Engineer: The target is a bacterial BlaI/MecI/CopY family transcriptional regulator: MRSFSQASRVLGELEERLMEIIWEAGEPLAVREAMKKLDGGLAYTTVMTTLDRLHKKKLLARRKDGNAFVYRPAMSRDDYHRRIVEETLAGLLEKSAGPVLHAFVDVAVGLDEENLERLEALIARHRRSK

The starting minibinder is: HNEEDEIFNKALLKQLYDSEEKLAKVEDRLQEVKIELAEMDEDDEFYESLKAYAKFLKEIIQFFYKFNLKLEKKLRKRGVTDEEMEEFFREADQ

The predicted pose of the binder on its target:
């Protein structure tokens, strides 16, 4: 369960480059437009299927514009990085920490500044006890 | 235009579609291996073997990038357009 969740949030090299391209574009991009911002050497269908996989992962929204699909971010860069941090911490606490810390991570991550300070303190204490 | 060309083009499109699916699976496997390596102690007796496997998967990915590009160029020389390739792929995903 945790390992497949980690795999779904960890992007391959091409996926990361395409997300950066689309976040920086500021407007929806077609496959050919995204290809122009890559270094070349990739098939149209390779870029297209990668964009569709990012859409399946809910990182991109897709819409038909004329005869072609265009892609835009479904998630801001900050929200994506926050999600990766949250899922990474949950995985570490699952493997390395007792159940009590797991419950605090769930509460703190959705949350207000006080709970974030508590989470930071718990993580720091956990690292020192290792 | 003729029926034989259409059948041959569809066979090439099927080959490209299957190759793109295989590429995606190898990419997924590499990311799984990278996660495992990041969590593994460098002193683990299997660390170097898993690291070599990750390098091998990267080489396979590069092969698929080139192979898929070669297939696509062949389809374009036969007059298959981006829209036709996309339509085929989306129908195949059904």
């Amino acid at each position: 369960m945790r390992s497949f969740s980690q795999a779904s949030r960890v992007l391959g090299e091409l996926e990361e480059r395409l997300m950066e391209i689309i976040w920086e574009a500021g407007e929806p991009l077609a496959v050919r437009e995204a290809m122009k911002k890559l270094d070349g050497g990739l098939a149209y269908t390779t870029v297209m299927t990668t964009l569709d996989r990012l859409h399946k992962k809910k990182l991109l929204a897709r819409r038909k514009d004329g005869n072609a699909f265009v892609y835009r971010p479904a998630m801001s860069r900050d929200d994506y990085h926050r999600r990766i941090v949250e899922e990474t911490l949950a995985g570490l606490l699952e493997k390395s920490a007792g159940p009590v810390l797991h419950a605090f991570v769930d509460v703190a991550v959705g949350l207000d500044e006080e709970n974030l300070e508590r989470l930071e303190a718990l993580i720091a204490r956990h690292r020192r006890s290792k | 235009h003729n029926e034989e060309d259409e059948i041959f083009n569809k066979a090439l499109l099927k080959q490209l579609y299957d190759s793109e699916e295989k590429l995606a699976k190898v990419e997924d496997r590499l990311q799984e291996v990278k996660i495992e390596l990041a969590e593994m102690d460098e002193d683990d007796e299997f660390y170097e073997s898993l690291k070599a496997y990750a390098k091998f998967l990267k080489e396979i990915i590069q092969f698929f990038y080139k192979f898929n590009l070669k297939l696509e160029k062949k389809l374009r020389k036969r007059g298959v357009t981006d829209e036709e390739m996309e339509e085929f792929f989306r129908e195949a995903d059904q």

Analyst: All structures and binding outcomes here are computed, not measured.

Engineer: What do the binder swaps Q31->V/E72->Q do?

Analyst: Predicted affinity falls sharply, and no reliable pose emerges. In the starting binder, Q31 on helix 1 hydrogen-bonds to the target backbone at L11, and E72 on helix 2 does so at Y44 and T45. Either swap could be responsible.

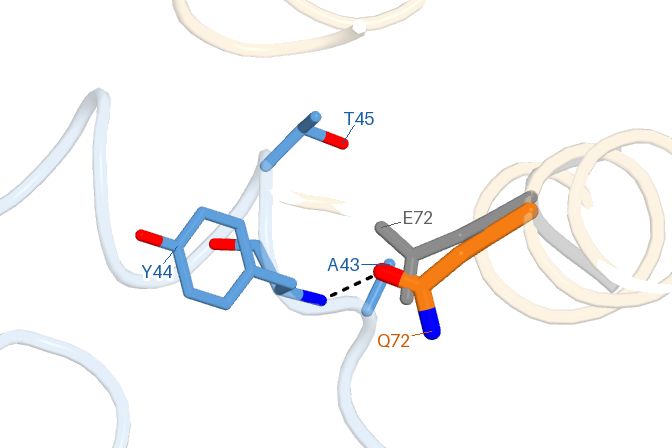
E72->Q beside target A43, Y44 and T45, with the old side chain gray, the new orange and target residues blue. Throughout, dashed lines are the polar contacts of just the one model drawn; some don't hold up in repeat predictions, and the text doesn't count them.

Engineer: And E72->V alone?

Analyst: It ranks far lower, with no dependable pose. Valine's side chain cannot hydrogen-bond, which suggests those bonds to the target backbone matter. The starting design remains the template, our best so far.

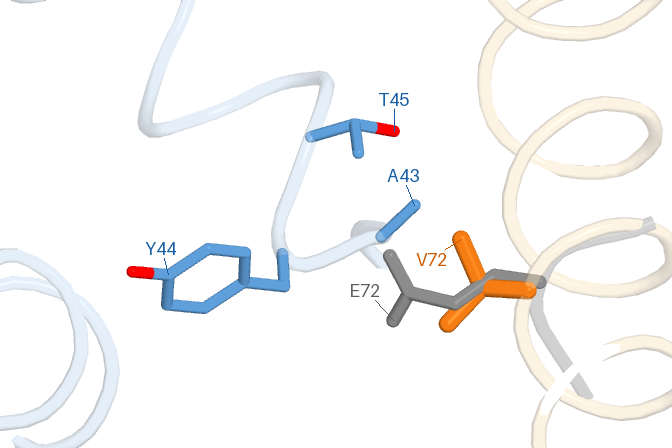
E72->V laid onto the earlier pose, beside target A43, Y44 and T45.

Engineer: What about Q31->V/E39->P/R76->Q/D82->E?

Analyst: Predicted affinity rises, and this becomes the template. The pose shifts, and V31 gives up glutamine's hydrogen bond but keeps a nonpolar contact with target V10. Q76 removes a positive charge near target R32, plausibly easing repulsion, while E82 preserves the salt bridge to that arginine. P39 makes no steady contact. No single swap can take the credit.

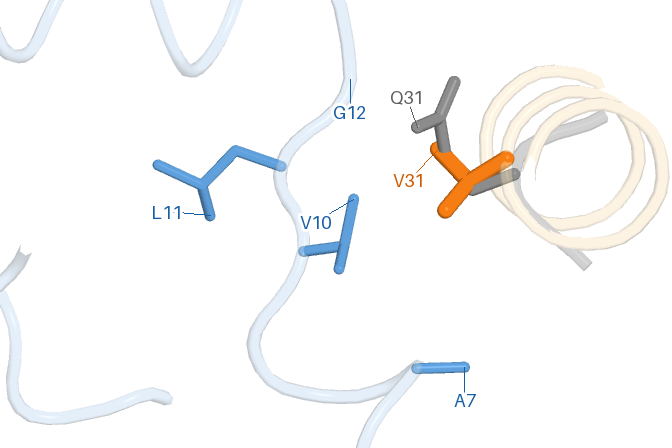
Q31->V beside target V10, L11 and G12.

Engineer: How does D28->E/E32->Y/Y65->F/R90->E fare?

Analyst: It ranks lower. In a shifted pose, binder positions 28 and 90 lose their salt bridges to target R53 and D52, and F65 loses touch with target L14. New contacts, including binder Y32 against target A7 and binder E27 pairing with R53, apparently don't compensate.

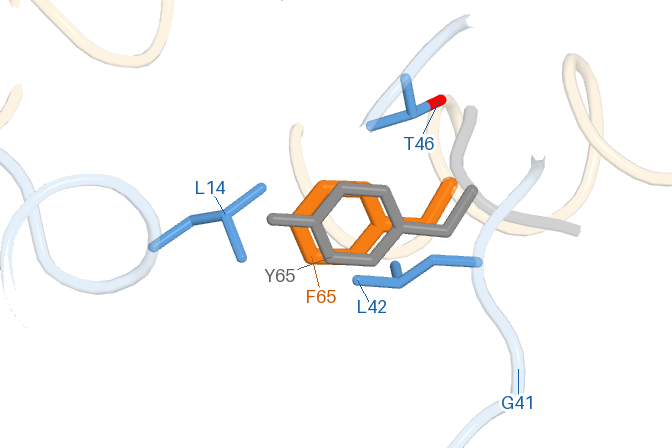
Y65->F beside target L14, L42 and T46.

Engineer: What happens with E27->Q/E82->D?

Analyst: By the model it is more likely to bind, so it becomes the template. On helix 3, the restored D82 meets target R32 and Y44 just as glutamate does. Binder position 27 sheds its charge but still only grazes target L14. The pose shifts, and the contacts don't explain the gain.

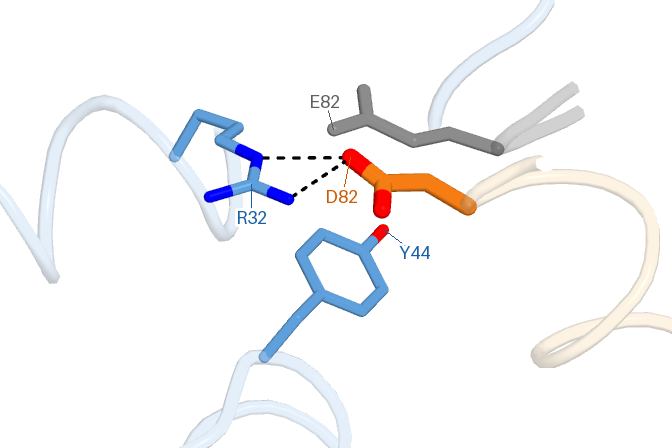
E82->D beside target R32 and Y44.

Engineer: And a round with Y65->E/E86->Q?

Analyst: Predicted affinity drops steeply, leaving no trustworthy pose. The template's Y65, on helix 2, rests against target L14, L42 and T46, while its E86, on helix 3, hydrogen-bonds to target Y44. This round can't separate the two swaps.

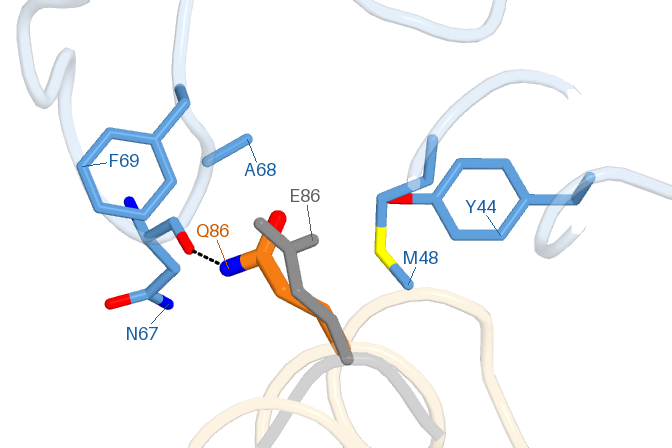
E86->Q beside target Y44, M48 and F69.

Engineer: What about Y65->E by itself?

Analyst: That also ranks far lower. Of the tyrosine's partners, E65 keeps only target L42. A smaller, charged side chain probably suits this leucine patch poorly, and this swap alone could account for the previous drop.

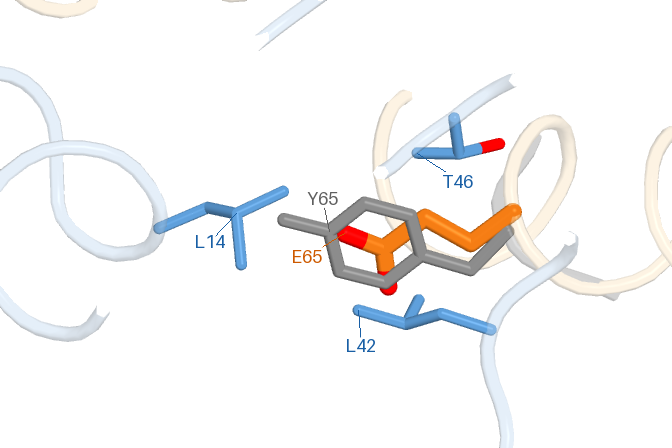
Y65->E beside target L14, L42 and T46.

Engineer: And R90->E alone?

Analyst: Predicted affinity holds about level, so the template stays. This helix 3 position trades a salt bridge with target D52 for one with target R62, still touching target F69. With both charges nearby, either side chain likely meets a mix of attraction and repulsion.

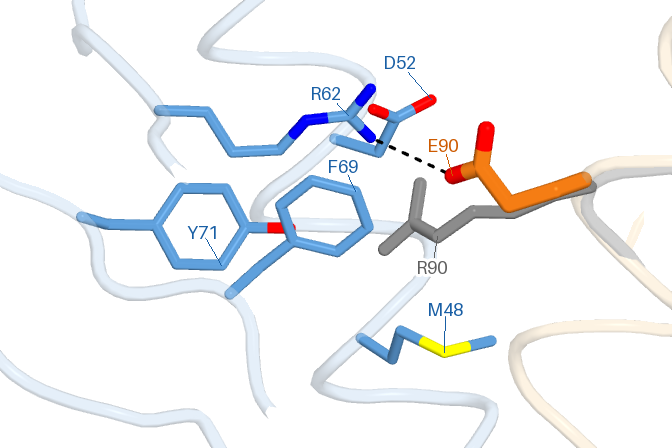
R90->E beside target D52, R62 and F69.

Engineer: How about E20->K/A24->M/N68->Q/E83->I?

Analyst: The model finds it far less likely to bind and cannot place it confidently. The template's E20, on helix 1, hydrogen-bonds to target T45 and T46, and its A24 lies against target R53. Lysine cannot accept those bonds and methionine may crowd the arginine, though neither is isolated. Binder positions 68 and 83 originally just brush the target.

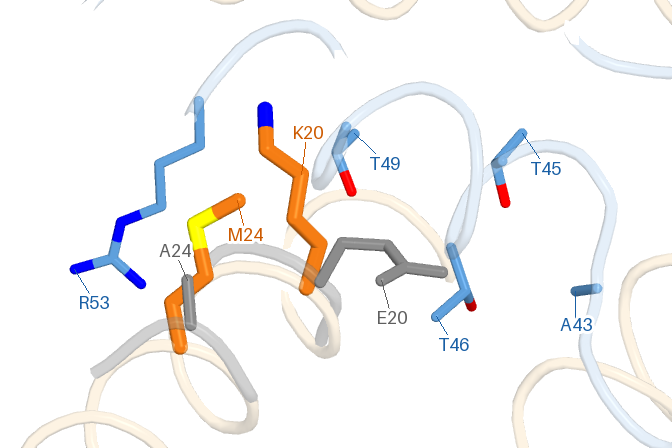
E20->K/A24->M beside target T45, T46 and R53.

Engineer: What comes of E72->D/E83->I/E86->L/R90->N?

Analyst: It ranks about the same and isn't kept. The pose shifts, and the shorter D72 still bonds to the target backbone at Y44, though no longer to T45. Binder I83 meets target N67, L86 stays against target M48, and N90 has no steady partner. Gains may offset losses, or the lost contacts may matter little.

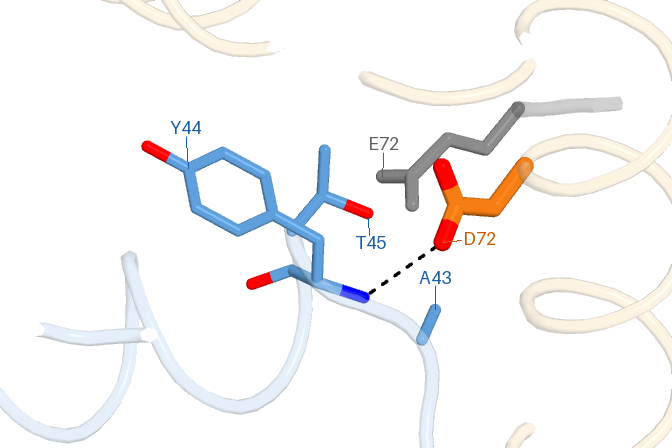
E72->D beside target A43, Y44 and T45.

Engineer: And E20->W/A24->E/Q27->S/E72->V?

Analyst: Predicted affinity falls a long way, with no credible pose. Both binder glutamates that hydrogen-bond around target T45 are gone. E72->V is already damaging alone, so this says little about the other swaps.

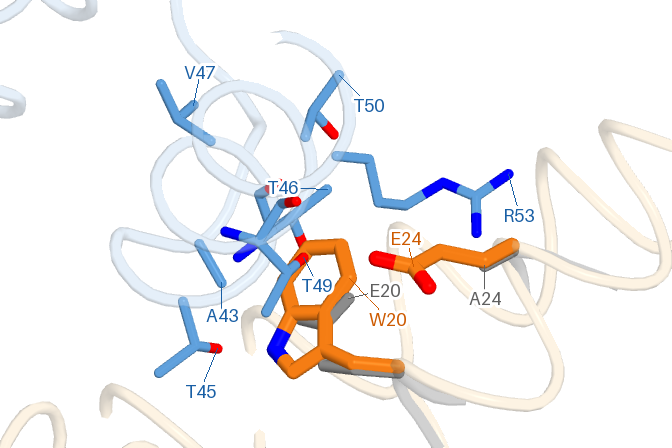
E20->W/A24->E laid onto the earlier pose, beside target T45, T46 and R53.

Engineer: What does E86->Q do alone?

Analyst: The ranking hardly moves, and the template keeps E86. Q86 trades the hydrogen bond to target Y44 for one to the backbone of target N67, and touches target M48 and F69. Binder R90 loses its bridge to target D52. This supports Y65->E as the cause of the earlier pair's fall.

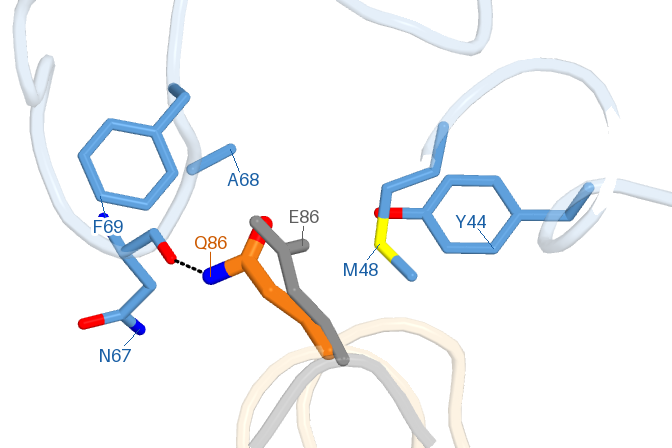
E86->Q beside target Y44, M48, N67 and F69.

Engineer: How does P39->L fare?

Analyst: It ranks higher and becomes the template. In the outgoing template, P39 touches target V100, whereas L39 has no steady partner, so contacts don't explain the gain. Leucine suits a helix better than proline and may stabilize this part of helix 1.

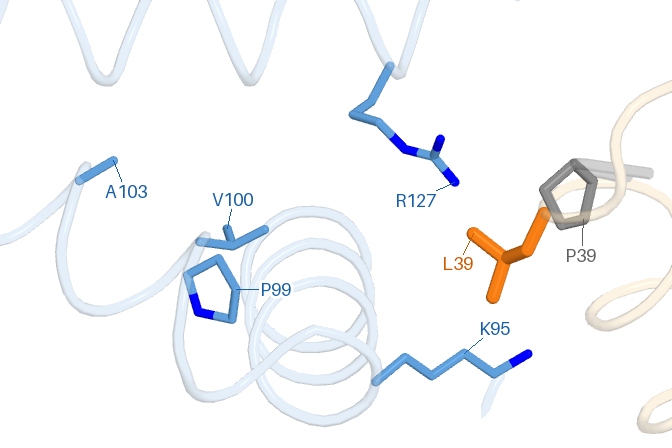
P39->L with target P99, V100 and A103.

Engineer: What about I35->V?

Analyst: Predicted affinity is essentially unchanged, and I35 stays. On helix 1, the smaller valine keeps target V10 but loses target F4, suggesting that the F4 contact adds little.

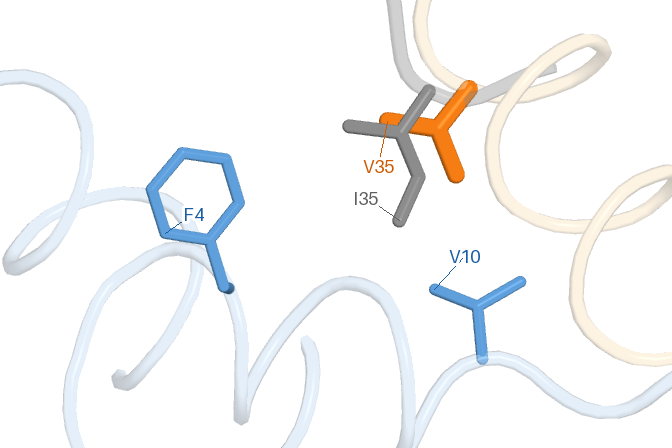
I35->V beside target F4 and V10.

Engineer: And E4->A/E86->Q?

Analyst: By the model, binding is about as likely as before, so neither is carried forward. Binder position 4 has no steady target contact either way. Q86 again exchanges target Y44 for N67 and F69 while keeping M48, apparently an even trade.

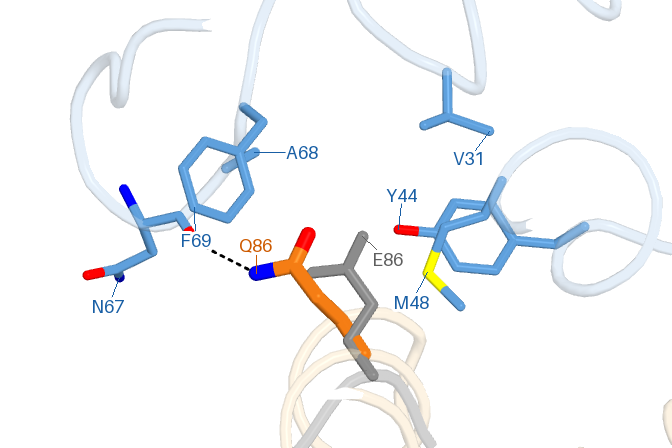
E86->Q beside target Y44, M48, N67 and F69.

Engineer: What happens with E20->W/A24->L/D28->V/R90->K?

Analyst: It ranks far lower, and its placement is uncertain. Bulky tryptophan is unlikely to reproduce E20's bonds to the target threonines. Near target R53, leucine adds bulk and valine removes the salt-bridging charge. Binder R90, which touches only target F69 in this template, seems a less likely cause given its earlier tolerance.

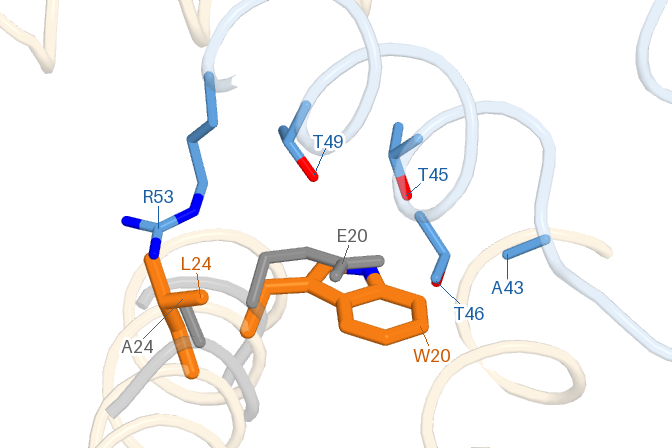
E20->W/A24->L laid onto the earlier pose, beside target T45, T46 and R53.

Engineer: And V31->S?

Analyst: Predicted affinity falls, so V31 stays. Serine hydrogen-bonds to the target backbone at G12 but gives up valine's contact with target V10. The pose shifts, and binder I35 loses target F4. Nonpolar contact seems worth more here than that hydrogen bond.

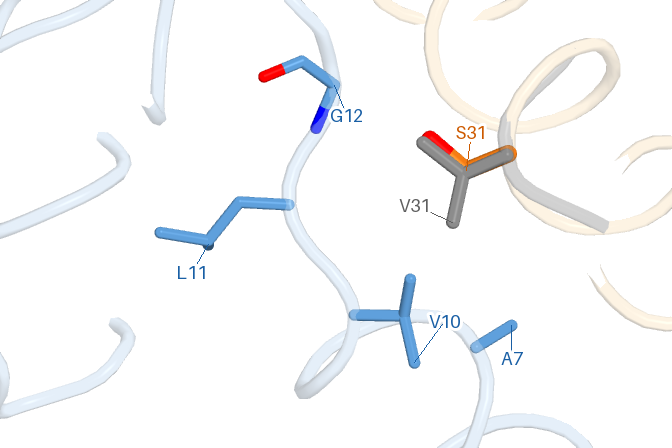
V31->S beside target V10, L11 and G12, with the old binder laid onto the new pose.

Engineer: Which design is best overall?

Analyst: The template carrying E27->Q/Q31->V/E39->L/R76->Q, which ranks far above the start and has a confidently predicted interface: HNEEDEIFNKALLKQLYDSEEKLAKVQDRLVEVKIELALMDEDDEFYESLKAYAKFLKEIIQFFYKFNLKLEKKLQKRGVTDEEMEEFFREADQ

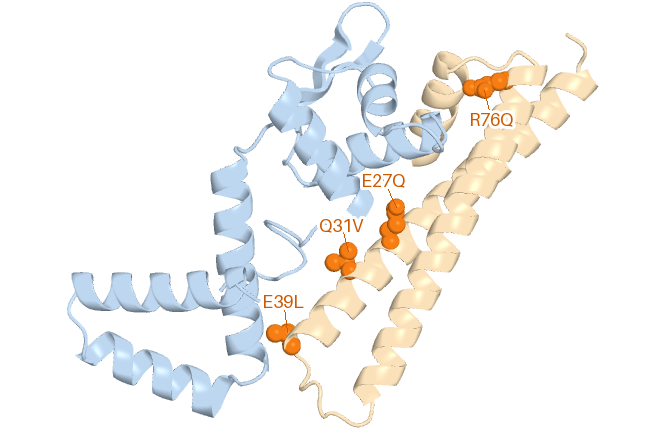
The final complex, with the target pale blue, the binder pale orange and side chains changed from the start as orange spheres.

Engineer: What does this target want from a binder?

Analyst: The predictions favor acidic hydrogen-bond acceptors at binder positions 20 and 72, facing target Y44, T45 and T46, although E20 is never changed alone. They also favor tyrosine at 65 against target L14 and L42, and nonpolar side chains at 31 and 35 against target V10.

The best design surrounds target T45 with the hydrophobic L16, M85 and F89, all untested. It keeps a small A24 beside target R53, and pairs D28, D82 and D93 with target R53, R32 and K56, respectively. Binder positions 86 and 90 tolerate change, and neutral glutamines at 27 and 76 accompany gains without being isolated.

In the binder, the predictions argue against valine at 72, glutamate at 65, serine at 31 and proline rather than leucine at 39. They also disfavor combinations that replace E20 with a bulky or positive residue while enlarging A24.